# Reading an Interface One Mutation at a Time: A Helical Minibinder Against a DUF7668 Domain

## The target and its site

The target is a DUF7668 domain-containing protein from an uncultured *Deinococcus* species. DUF stands for "domain of unknown function", and the sequence used here may be only one domain of the whole protein.

Target sequence: MSEVQGQAPAEIRRTVELLVHGDLLELINENLLHPQLLQITQTGQGGLPIIEKTIERYPGIMTMPPEEQFGHVTFYELRDRTTPGDVTQVILDLWFDEQVSDLSAIFETVPSRPDYGFRLSDVHVL

The binder is a minibinder of 65 residues, built from helices.

Starting binder sequence: MNKELEENLFEIIEKIAKDNKNPKKAFRIIRYQLDYFLSKGLLSEEEKREMEEIAKKYFEKLKNQ

Folding the sequences together gives this model.
């Protein structure tokens, strides 16, 4: 069996717990957001309100993914020569009413801060 | 396209195809990854289309096994 998956680092589980509980501002307090989400766009919006609105469009209640899902995440190595290091990415499906959805959380390492581990960089329909 | 990038994209496509049972979802993830490199200026729109075609052929090959 080819091992293409592994255990999600703890910050990924913590981020999902906060998303499920609707504690989006706590993501900032615990330093769980990728810097790109903290930047205010030219329209005056940060990334977190966009993520909040995206989640709010889903019917039902976000629930924790099955524990097995955190034990089998895939790590994608994105060789981005425009930064000092590689970016590692994890894509994790979000669940509503205990059912998997087409909404995913995307987590990335920050190449300029190798001590950061994974930070939430996007929530996207996949 | 840079040769190192091309090798990385093949590795990514292979992982996505092996890890995703739903072919529509697998292809949407592949497009998301290609858009990452497009946004960084590392991939042109034409190169993205070429990689999408390669991914489609690879995915079809796996379904026929």
């Amino acid at each position: 069996m080819s091992e293409v998956q592994g255990q999600a680092p703890a910050e990924i589980r913590r981020t999902v717990e906060l998303l499920v509980h609707g504690d989006l501002l706590e993501l900032i307090n615990e330093n769980l957001l990728h810097p790109q989400l903290l930047q205010i766009t030219q329209t005056g919006q940060g990334g977190l309100p966009i993520i909040e609105k995206t989640i709010e469009r889903y019917p039902g209640i976000m629930t924790m993914p099955p524990e097995e899902q955190f034990g089998h995440v895939t790590f994608y190595e994105l060789r981005d020569r425009t930064t000092p290091g590689d970016v590692t990415q994890v894509i994790l499906d979000l669940w509503f009413d205990e059912q998997v959805s087409d909404l995913s959380a995307i987590f990335e390492t920050v190449p300029s801060r190798p001590d950061y581990g994974f930070r939430l960089s996007d929530v996207h329909v996949l | 396209m840079n040769k190192e990038l091309e090798e990385n994209l093949f590795e990514i496509i292979e992982k996505i195809a092996k890890d995703n049972k739903n072919p529509k979802k697998a292809f949407r993830i592949i497009r998301y990854q290609l858009d990452y490199f497009l946004s960084k200026g590392l991939l042109s729109e034409e190169e993205k289309r070429e990689m999408e075609e390669i991914a489609k052929k690879y995915f079809e090959k796996l379904k026929n096994q």

The site on the target is a mixture of strands and loops. Its greasy and aromatic residues include Y76, L78, I91, I106 and L126. Around them lie charged groups of both signs: R79 and R81 are positive, while D80, D93 and D122 are negative. The binder covers this surface with its first two helices. In helix 1, I12 and I16 rest on L78 and Y76, N8 hydrogen-bonds to the backbone of E77 and R79, and E4 and E11 form salt bridges with R81 and R79. In helix 2, K25 pairs with D93, R28 hydrogen-bonds to the backbone of L126, and Y32 sits among I106, H124 and L126 while hydrogen-bonding to D122.

Structures and outcomes alike are computed by a prediction model, not measured, and real binding may differ. Each candidate below is compared with the best design so far, which at the outset is the starting design.

## I29F

The first candidate carries the mutation I29F, in helix 2. Seemingly, its predicted affinity for the target is lower than that of the best design so far, which therefore stays unchanged. The binder's I29 makes only light contact with the target's I91 and L126. The new phenylalanine rests more fully on Y76 and I91 but no longer reaches L126. More contact does not bring a better prediction here; perhaps the larger ring is harder to accommodate, though the contacts themselves do not show this.

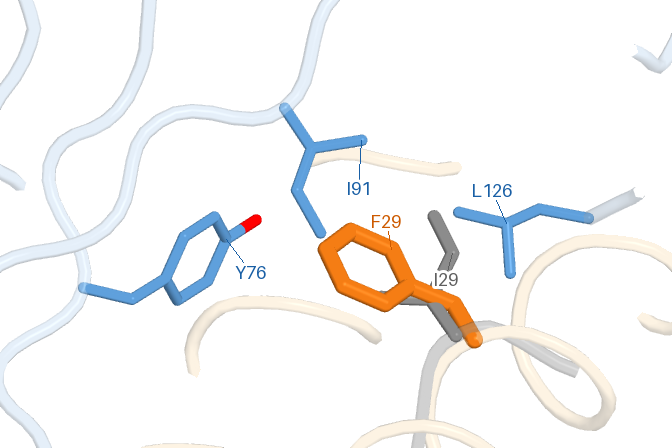
Close-up of I29F, with the old side chain in gray, the new one in orange and the target's Y76, I91 and L126 in blue. Dashes in these pictures mark polar contacts in a single prediction; the description keeps to bonds found in a majority of the models.

## N8L

The next candidate carries N8L, in helix 1. Introduced into the best design so far, N8L produces a predicted loss in binding to the target, and it is not kept. The asparagine side chain hydrogen-bonds to the backbone of the target's E77 and R79 and also lies against R79. Leucine keeps only the contact with R79. Elsewhere, the binder's E11 loses its salt bridge with R79, I12 its contact with L78, and Y36 its hydrogen bond to D80. A likely reason is that leucine's side chain cannot hydrogen-bond, so the polar backbone it faces goes unsatisfied.

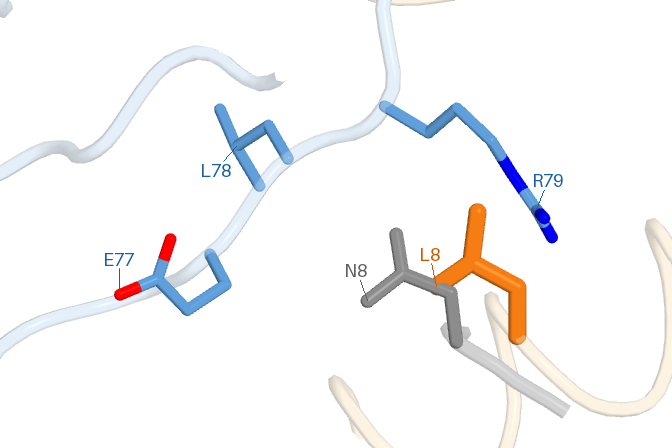
Close-up of N8L beside target residues E77, L78 and R79.

## E4W, I16W and Y32W

This candidate combines three mutations to tryptophan: E4W and I16W in helix 1, and Y32W in helix 2. Taken together, they may well leave the variant binding the target far less tightly than the best design so far, which is retained. Before the change, E4 pairs with the target's R81, I16 lies on Y76, and Y32 contacts I106, H124 and L126 while hydrogen-bonding to D122. Afterwards the model gives no reliable placement of the binder, so no new contacts can be read. Losing the negative charge opposite R81 and adding bulk at three places could both contribute, but the mutations cannot be separated.

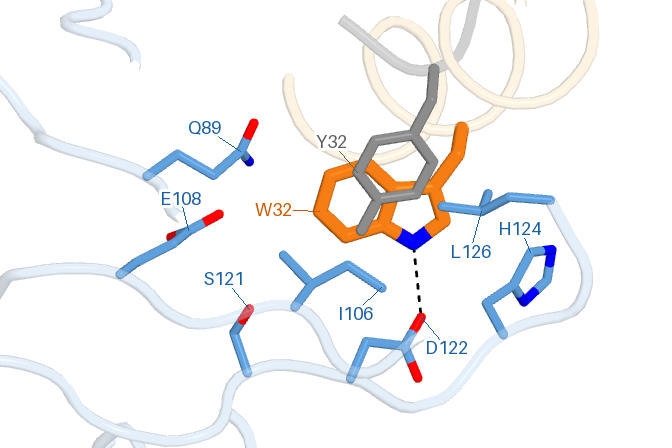
Close-up of Y32W, with target residues Q89, I106, E108, S121, D122, H124 and L126.

## E11Y, I12Y and K25E

Here E11Y and I12Y change helix 1, and K25E changes helix 2. Once all three are in the sequence, affinity is predicted to be much lower, and none is carried forward. In the best design so far, E11 forms a salt bridge with the target's R79, I12 rests on L78, and K25 forms a salt bridge with D93. The model again finds no dependable arrangement for the variant. K25E is the easiest to fault on chemical grounds, since it would set a negative charge near the negative D93, but its share of the loss is unknown.

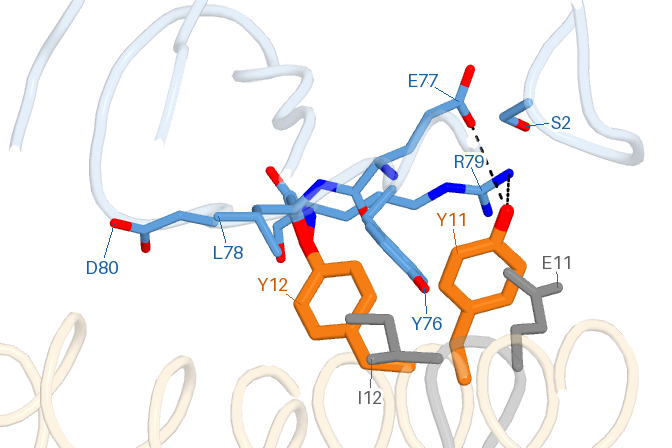
Close-up of I12Y and E11Y, with target residues S2, Y76, E77, L78, R79 and D80.

## I12V, K25H and Y32E

This candidate carries I12V in helix 1 with K25H and Y32E in helix 2. Seemingly, its predicted affinity is far below that of the best design so far, which remains in place. The original residues contact L78 (I12), pair with D93 (K25), and cover I106, H124 and L126 with a hydrogen bond to D122 (Y32). The variant's position on the target is too uncertain for its contacts to be interpreted. Glutamate at position 32 would replace an aromatic ring with a negative charge near D122, a plausible source of trouble, although three mutations arrive together.

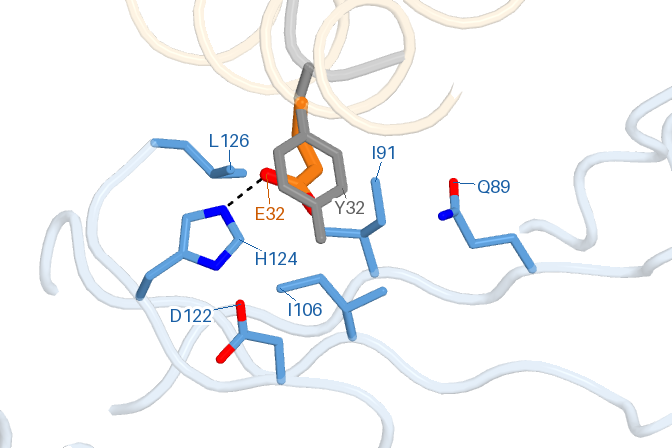
Close-up of Y32E, with target residues Q89, I91, I106, D122, H124 and L126.

## D19S, Y36W and E45K

The mutations here are D19S at the end of helix 1, Y36W in helix 2 and E45K in helix 3. Introduced into the best design so far, they produce a predicted gain in binding to the target, and all three are carried forward. Serine at position 19 keeps both the contact and the hydrogen bond with the target's T74. At position 36, tyrosine touches L78 and D80 and hydrogen-bonds to D80; tryptophan touches L78 and V87 and hydrogen-bonds to E108. Position 45 has no steady contact before or after.

There are costs as well: N8 loses its contacts with E77 and R79, and E11 its salt bridge with R79. In exchange, N20 hydrogen-bonds to Y76, K25 reaches L126, and I29 settles on I91. The larger aromatic surface of W36 may help, but the three mutations are not tested apart.

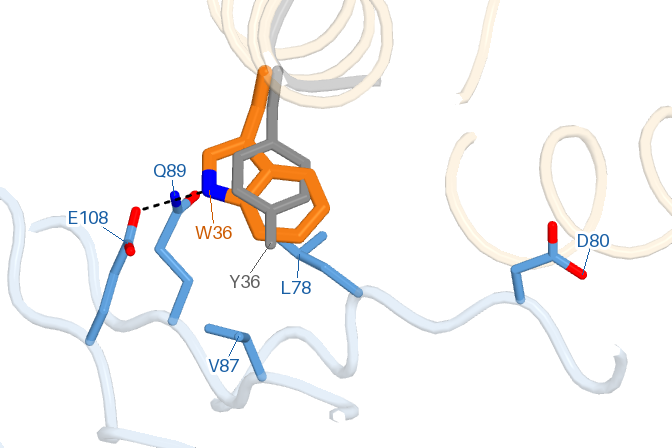
Close-up of Y36W, with target residues L78, D80, V87, Q89 and E108.

## E4G, E11Y and I12V

All three of these mutations, E4G, E11Y and I12V, lie in helix 1. Together they may well make the variant bind the target less tightly than the best design so far, by the model's estimate, and they are dropped. E4 touches R81 only lightly in this background, and G4 loses even that. Position 11 has no steady contact either way. V12 sits on L78, where I12 only grazes E77 and L78. N8 regains its hydrogen bond to the backbone of E77 and its contact with R79, while Q33 leaves Y76. The contacts are mixed and do not account for the loss, though removing the negative charges of E4 and E11 near positive R79 and R81 may matter.

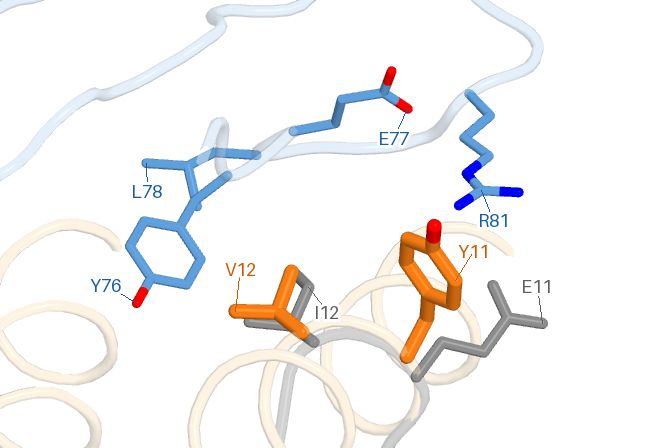
Close-up of I12V and E11Y, with target residues Y76, E77, L78 and R81.

## I29Q and Q33I

I29Q and Q33I exchange greasy and polar character at two positions in helix 2. Once both are in the sequence, affinity is predicted to be about unchanged, and the best design so far is kept. Q29 still lies on I91, and adds contact and a hydrogen bond with Y76. I33 gives up the hydrogen bond to Q89 and touches Y76, L78 and Q89 only lightly. Around them, N8 and E11 recover contacts with R79, while N20 and K25 lose theirs with Y76 and L126. It seems that a polar contact gained at one position offsets one lost at the other.

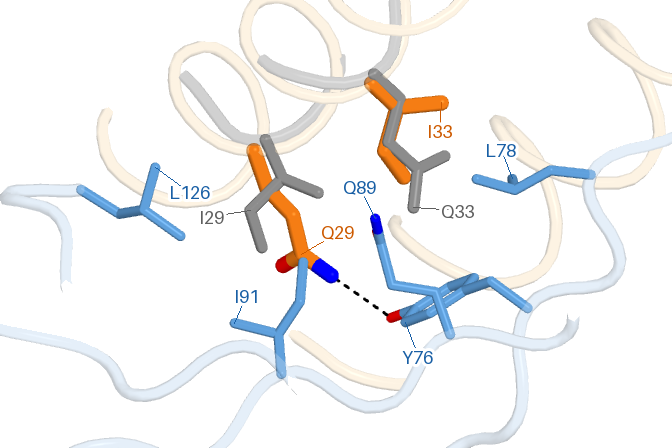
Close-up of Q33I and I29Q, with target residues Y76, L78, Q89, I91 and L126.

## S19F

S19F places a large aromatic ring at the end of helix 1. Seemingly, the variant's predicted affinity is about the same as that of the best design so far, and the mutation is not adopted. S19 touches the target's T74 and hydrogen-bonds to it. F19 loses that hydrogen bond but spreads over V4, Q5 and T74, and N8 regains its contacts with E77 and R79. The added greasy surface may simply compensate for the lost polar contact.

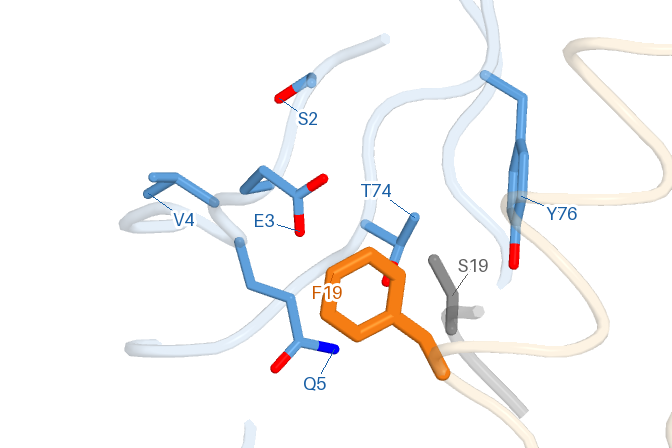
Close-up of S19F, with target residues S2, E3, V4, Q5, T74 and Y76.

## I12L

I12L is a subtle change in helix 1, since the two side chains have the same atoms in a different arrangement. Introduced into the best design so far, it produces a predicted gain in binding to the target, and L12 is carried forward. I12 makes only light contact with the target's E77 and L78, whereas L12 sits firmly on Y76 and L78. Leucine's shape probably lets it cover this greasy pair more fully.

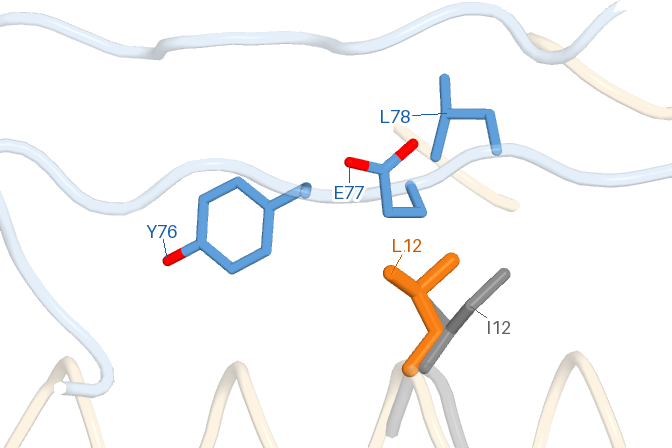
Close-up of I12L, with target residues Y76, E77 and L78.

## L5D, I29M and Q33W

This candidate joins L5D in helix 1 with I29M and Q33W in helix 2. Taken together, they may well leave the variant binding the target far less tightly than the best design so far, which stands. On paper, much looks favorable: D5 forms a salt bridge with the target's R81, M29 adds Y76 to its contact with I91, and W33 keeps the hydrogen bond to Q89 while touching Y76 and I91. Yet I16 leaves Y76, and S19 loses all contact with T74. Those losses may reflect a shift of helix 1, but the contacts do not explain so large a drop.

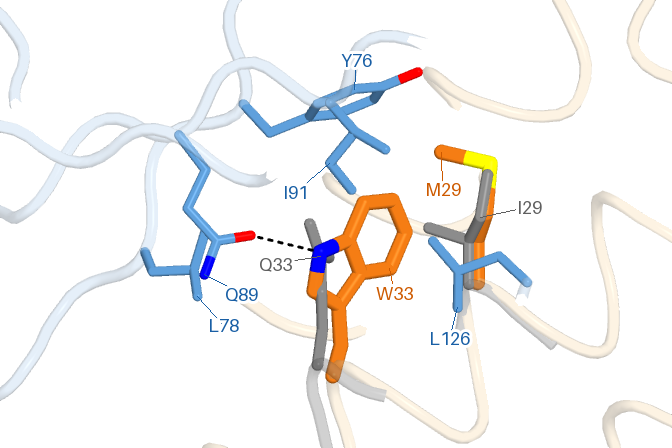
Close-up of Q33W and I29M, with target residues Y76, L78, Q89, I91 and L126.

## N2D

N2D adds a negative charge in the loop before helix 1. Once it is in the sequence, affinity is expected to be about unchanged, and the best design so far keeps N2. Neither residue has a steady contact with the target, so a neutral prediction is unsurprising.

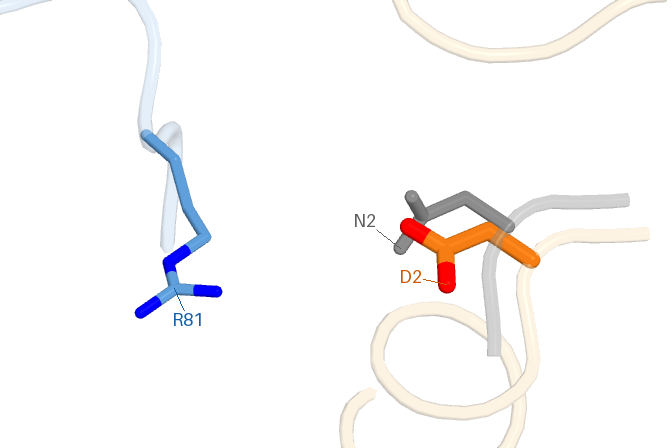
Close-up of N2D, with target residue R81.

## N2S, L12V and I29V

The mutations are N2S in the leading loop, L12V in helix 1 and I29V in helix 2. Seemingly, the variant's predicted affinity is much lower than that of the best design so far, and all three are discarded. Position 2 again makes no steady contact. L12 covers the target's Y76 and L78, but V12 reaches only L78; I29 rests on I91, but V29 merely grazes it. Valine is smaller than either residue it replaces, so lost greasy contact is a reasonable explanation, though the shares of the two valines cannot be divided.

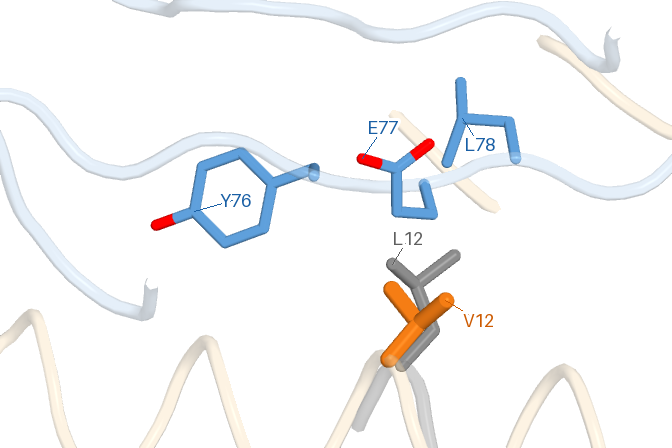
Close-up of L12V, with target residues Y76, E77 and L78.

## K15L

K15L removes a positive charge from helix 1. Introduced into the best design so far, it produces no clear net change in predicted binding to the target, and K15 stays. Both side chains lie against the target's V4, T74 and Y76, but only lysine hydrogen-bonds to the backbone of F75. Leucine's greasier character may make up for that missing bond.

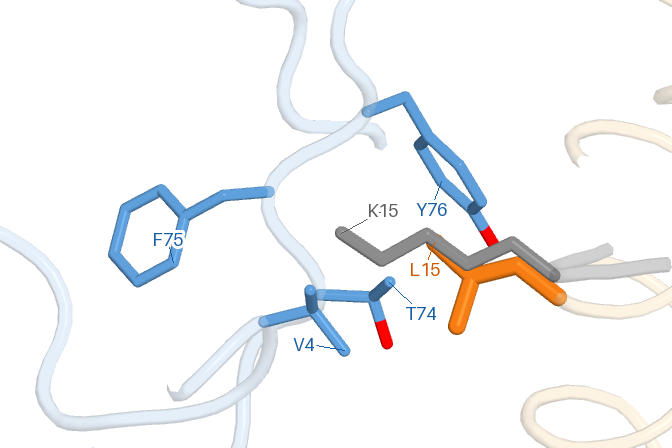
Close-up of K15L, with target residues V4, T74, F75 and Y76.

## I16V

I16V trims a greasy side chain in helix 1. Taken alone, the variant may well bind the target about as tightly as the best design so far, by prediction, and it is not carried forward. Both residues rest on the target's Y76, while Q33 loses its contact with the same tyrosine. The smaller valine seems sufficient here.

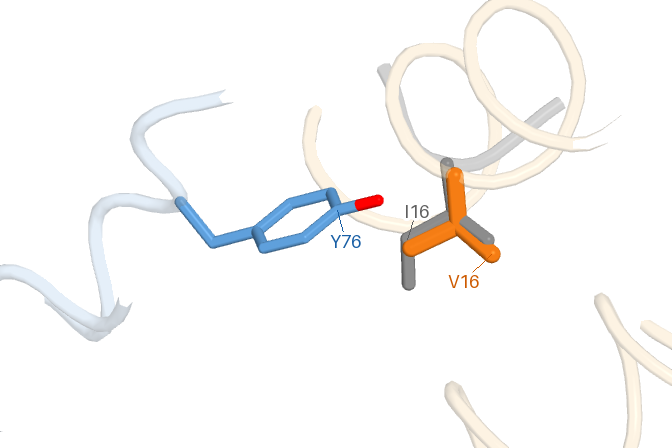
Close-up of I16V, with target residue Y76.

## L5T and I16V

This candidate pairs I16V with L5T, also in helix 1. Once both are in the sequence, affinity is predicted to be higher, and both are carried forward. V16 still rests on the target's Y76, and position 5 has no steady contact before or after. N8 regains hydrogen bonds to the backbone of E77 and R79, and W36 gains contact with R79 but loses its hydrogen bond to E108. Q33 lets go of Y76 and L78. Because I16V alone is about neutral, the gain appears to depend on L5T, either by itself or in combination. How a residue without target contact helps is not clear from the interface.

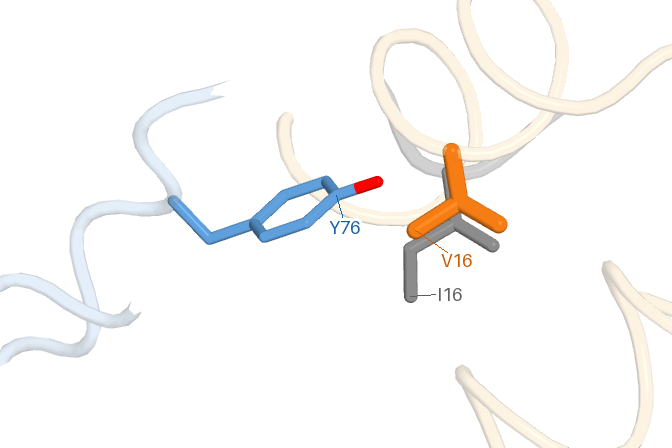
Close-up of I16V in the candidate that also carries L5T, with target residue Y76.

## The best design overall

The best design overall is this last candidate, predicted to be far better than the starting design. It carries L5T, I12L, I16V, D19S, Y36W and E45K.

Final binder sequence: MNKETEENLFELIEKVAKSNKNPKKAFRIIRYQLDWFLSKGLLSKEEKREMEEIAKKYFEKLKNQ

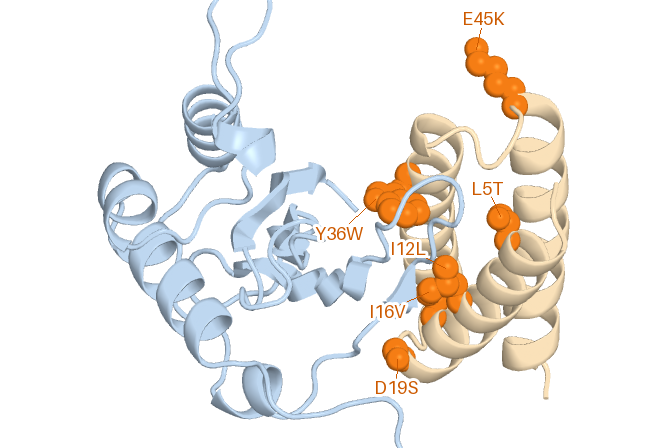
The whole final complex, with the target in pale blue, the binder in pale orange and the side chains that differ from the start as orange spheres.

## What this target wants from a binder

The predictions favor a greasy center with well-placed polar and charged groups around it. Position 12 of the binder carries much of that center: leucine, covering the target's Y76 and L78, is favored over isoleucine, while valine and tyrosine appear only in losing combinations. Position 16 also meets Y76 but is less demanding, accepting isoleucine or valine. At position 29, isoleucine against I91 remains the safest choice. Phenylalanine does worse alone, methionine and valine occur in poor combinations, and glutamine is neutral when paired with Q33I.

Position 36 favors tryptophan, with the reservation that it was modelled only alongside D19S and E45K. Position 32 probably needs its tyrosine, which combines aromatic contact with a hydrogen bond to D122; both replacements belong to much weaker combinations.

Among the polar positions, N8 deserves protection for its hydrogen bonds to the backbone of E77 and R79, although one improved candidate manages without them. A positive lysine at position 25 suits the negative D93, and negative E4 and E11 suit R81 and R79, but their replacements were never modelled singly. Positions 15 and 19 are more forgiving, since greasy substitutes there are about neutral.

The predictions advise against placing negative charge near D93 or D122, giving up side-chain hydrogen bonds at position 8, or shrinking the greasy contact at position 12. They also warn against counting contacts as proof: I29F and the L5D combination both gain some and still fare worse, while L5T touches nothing on the target yet belongs to the best design.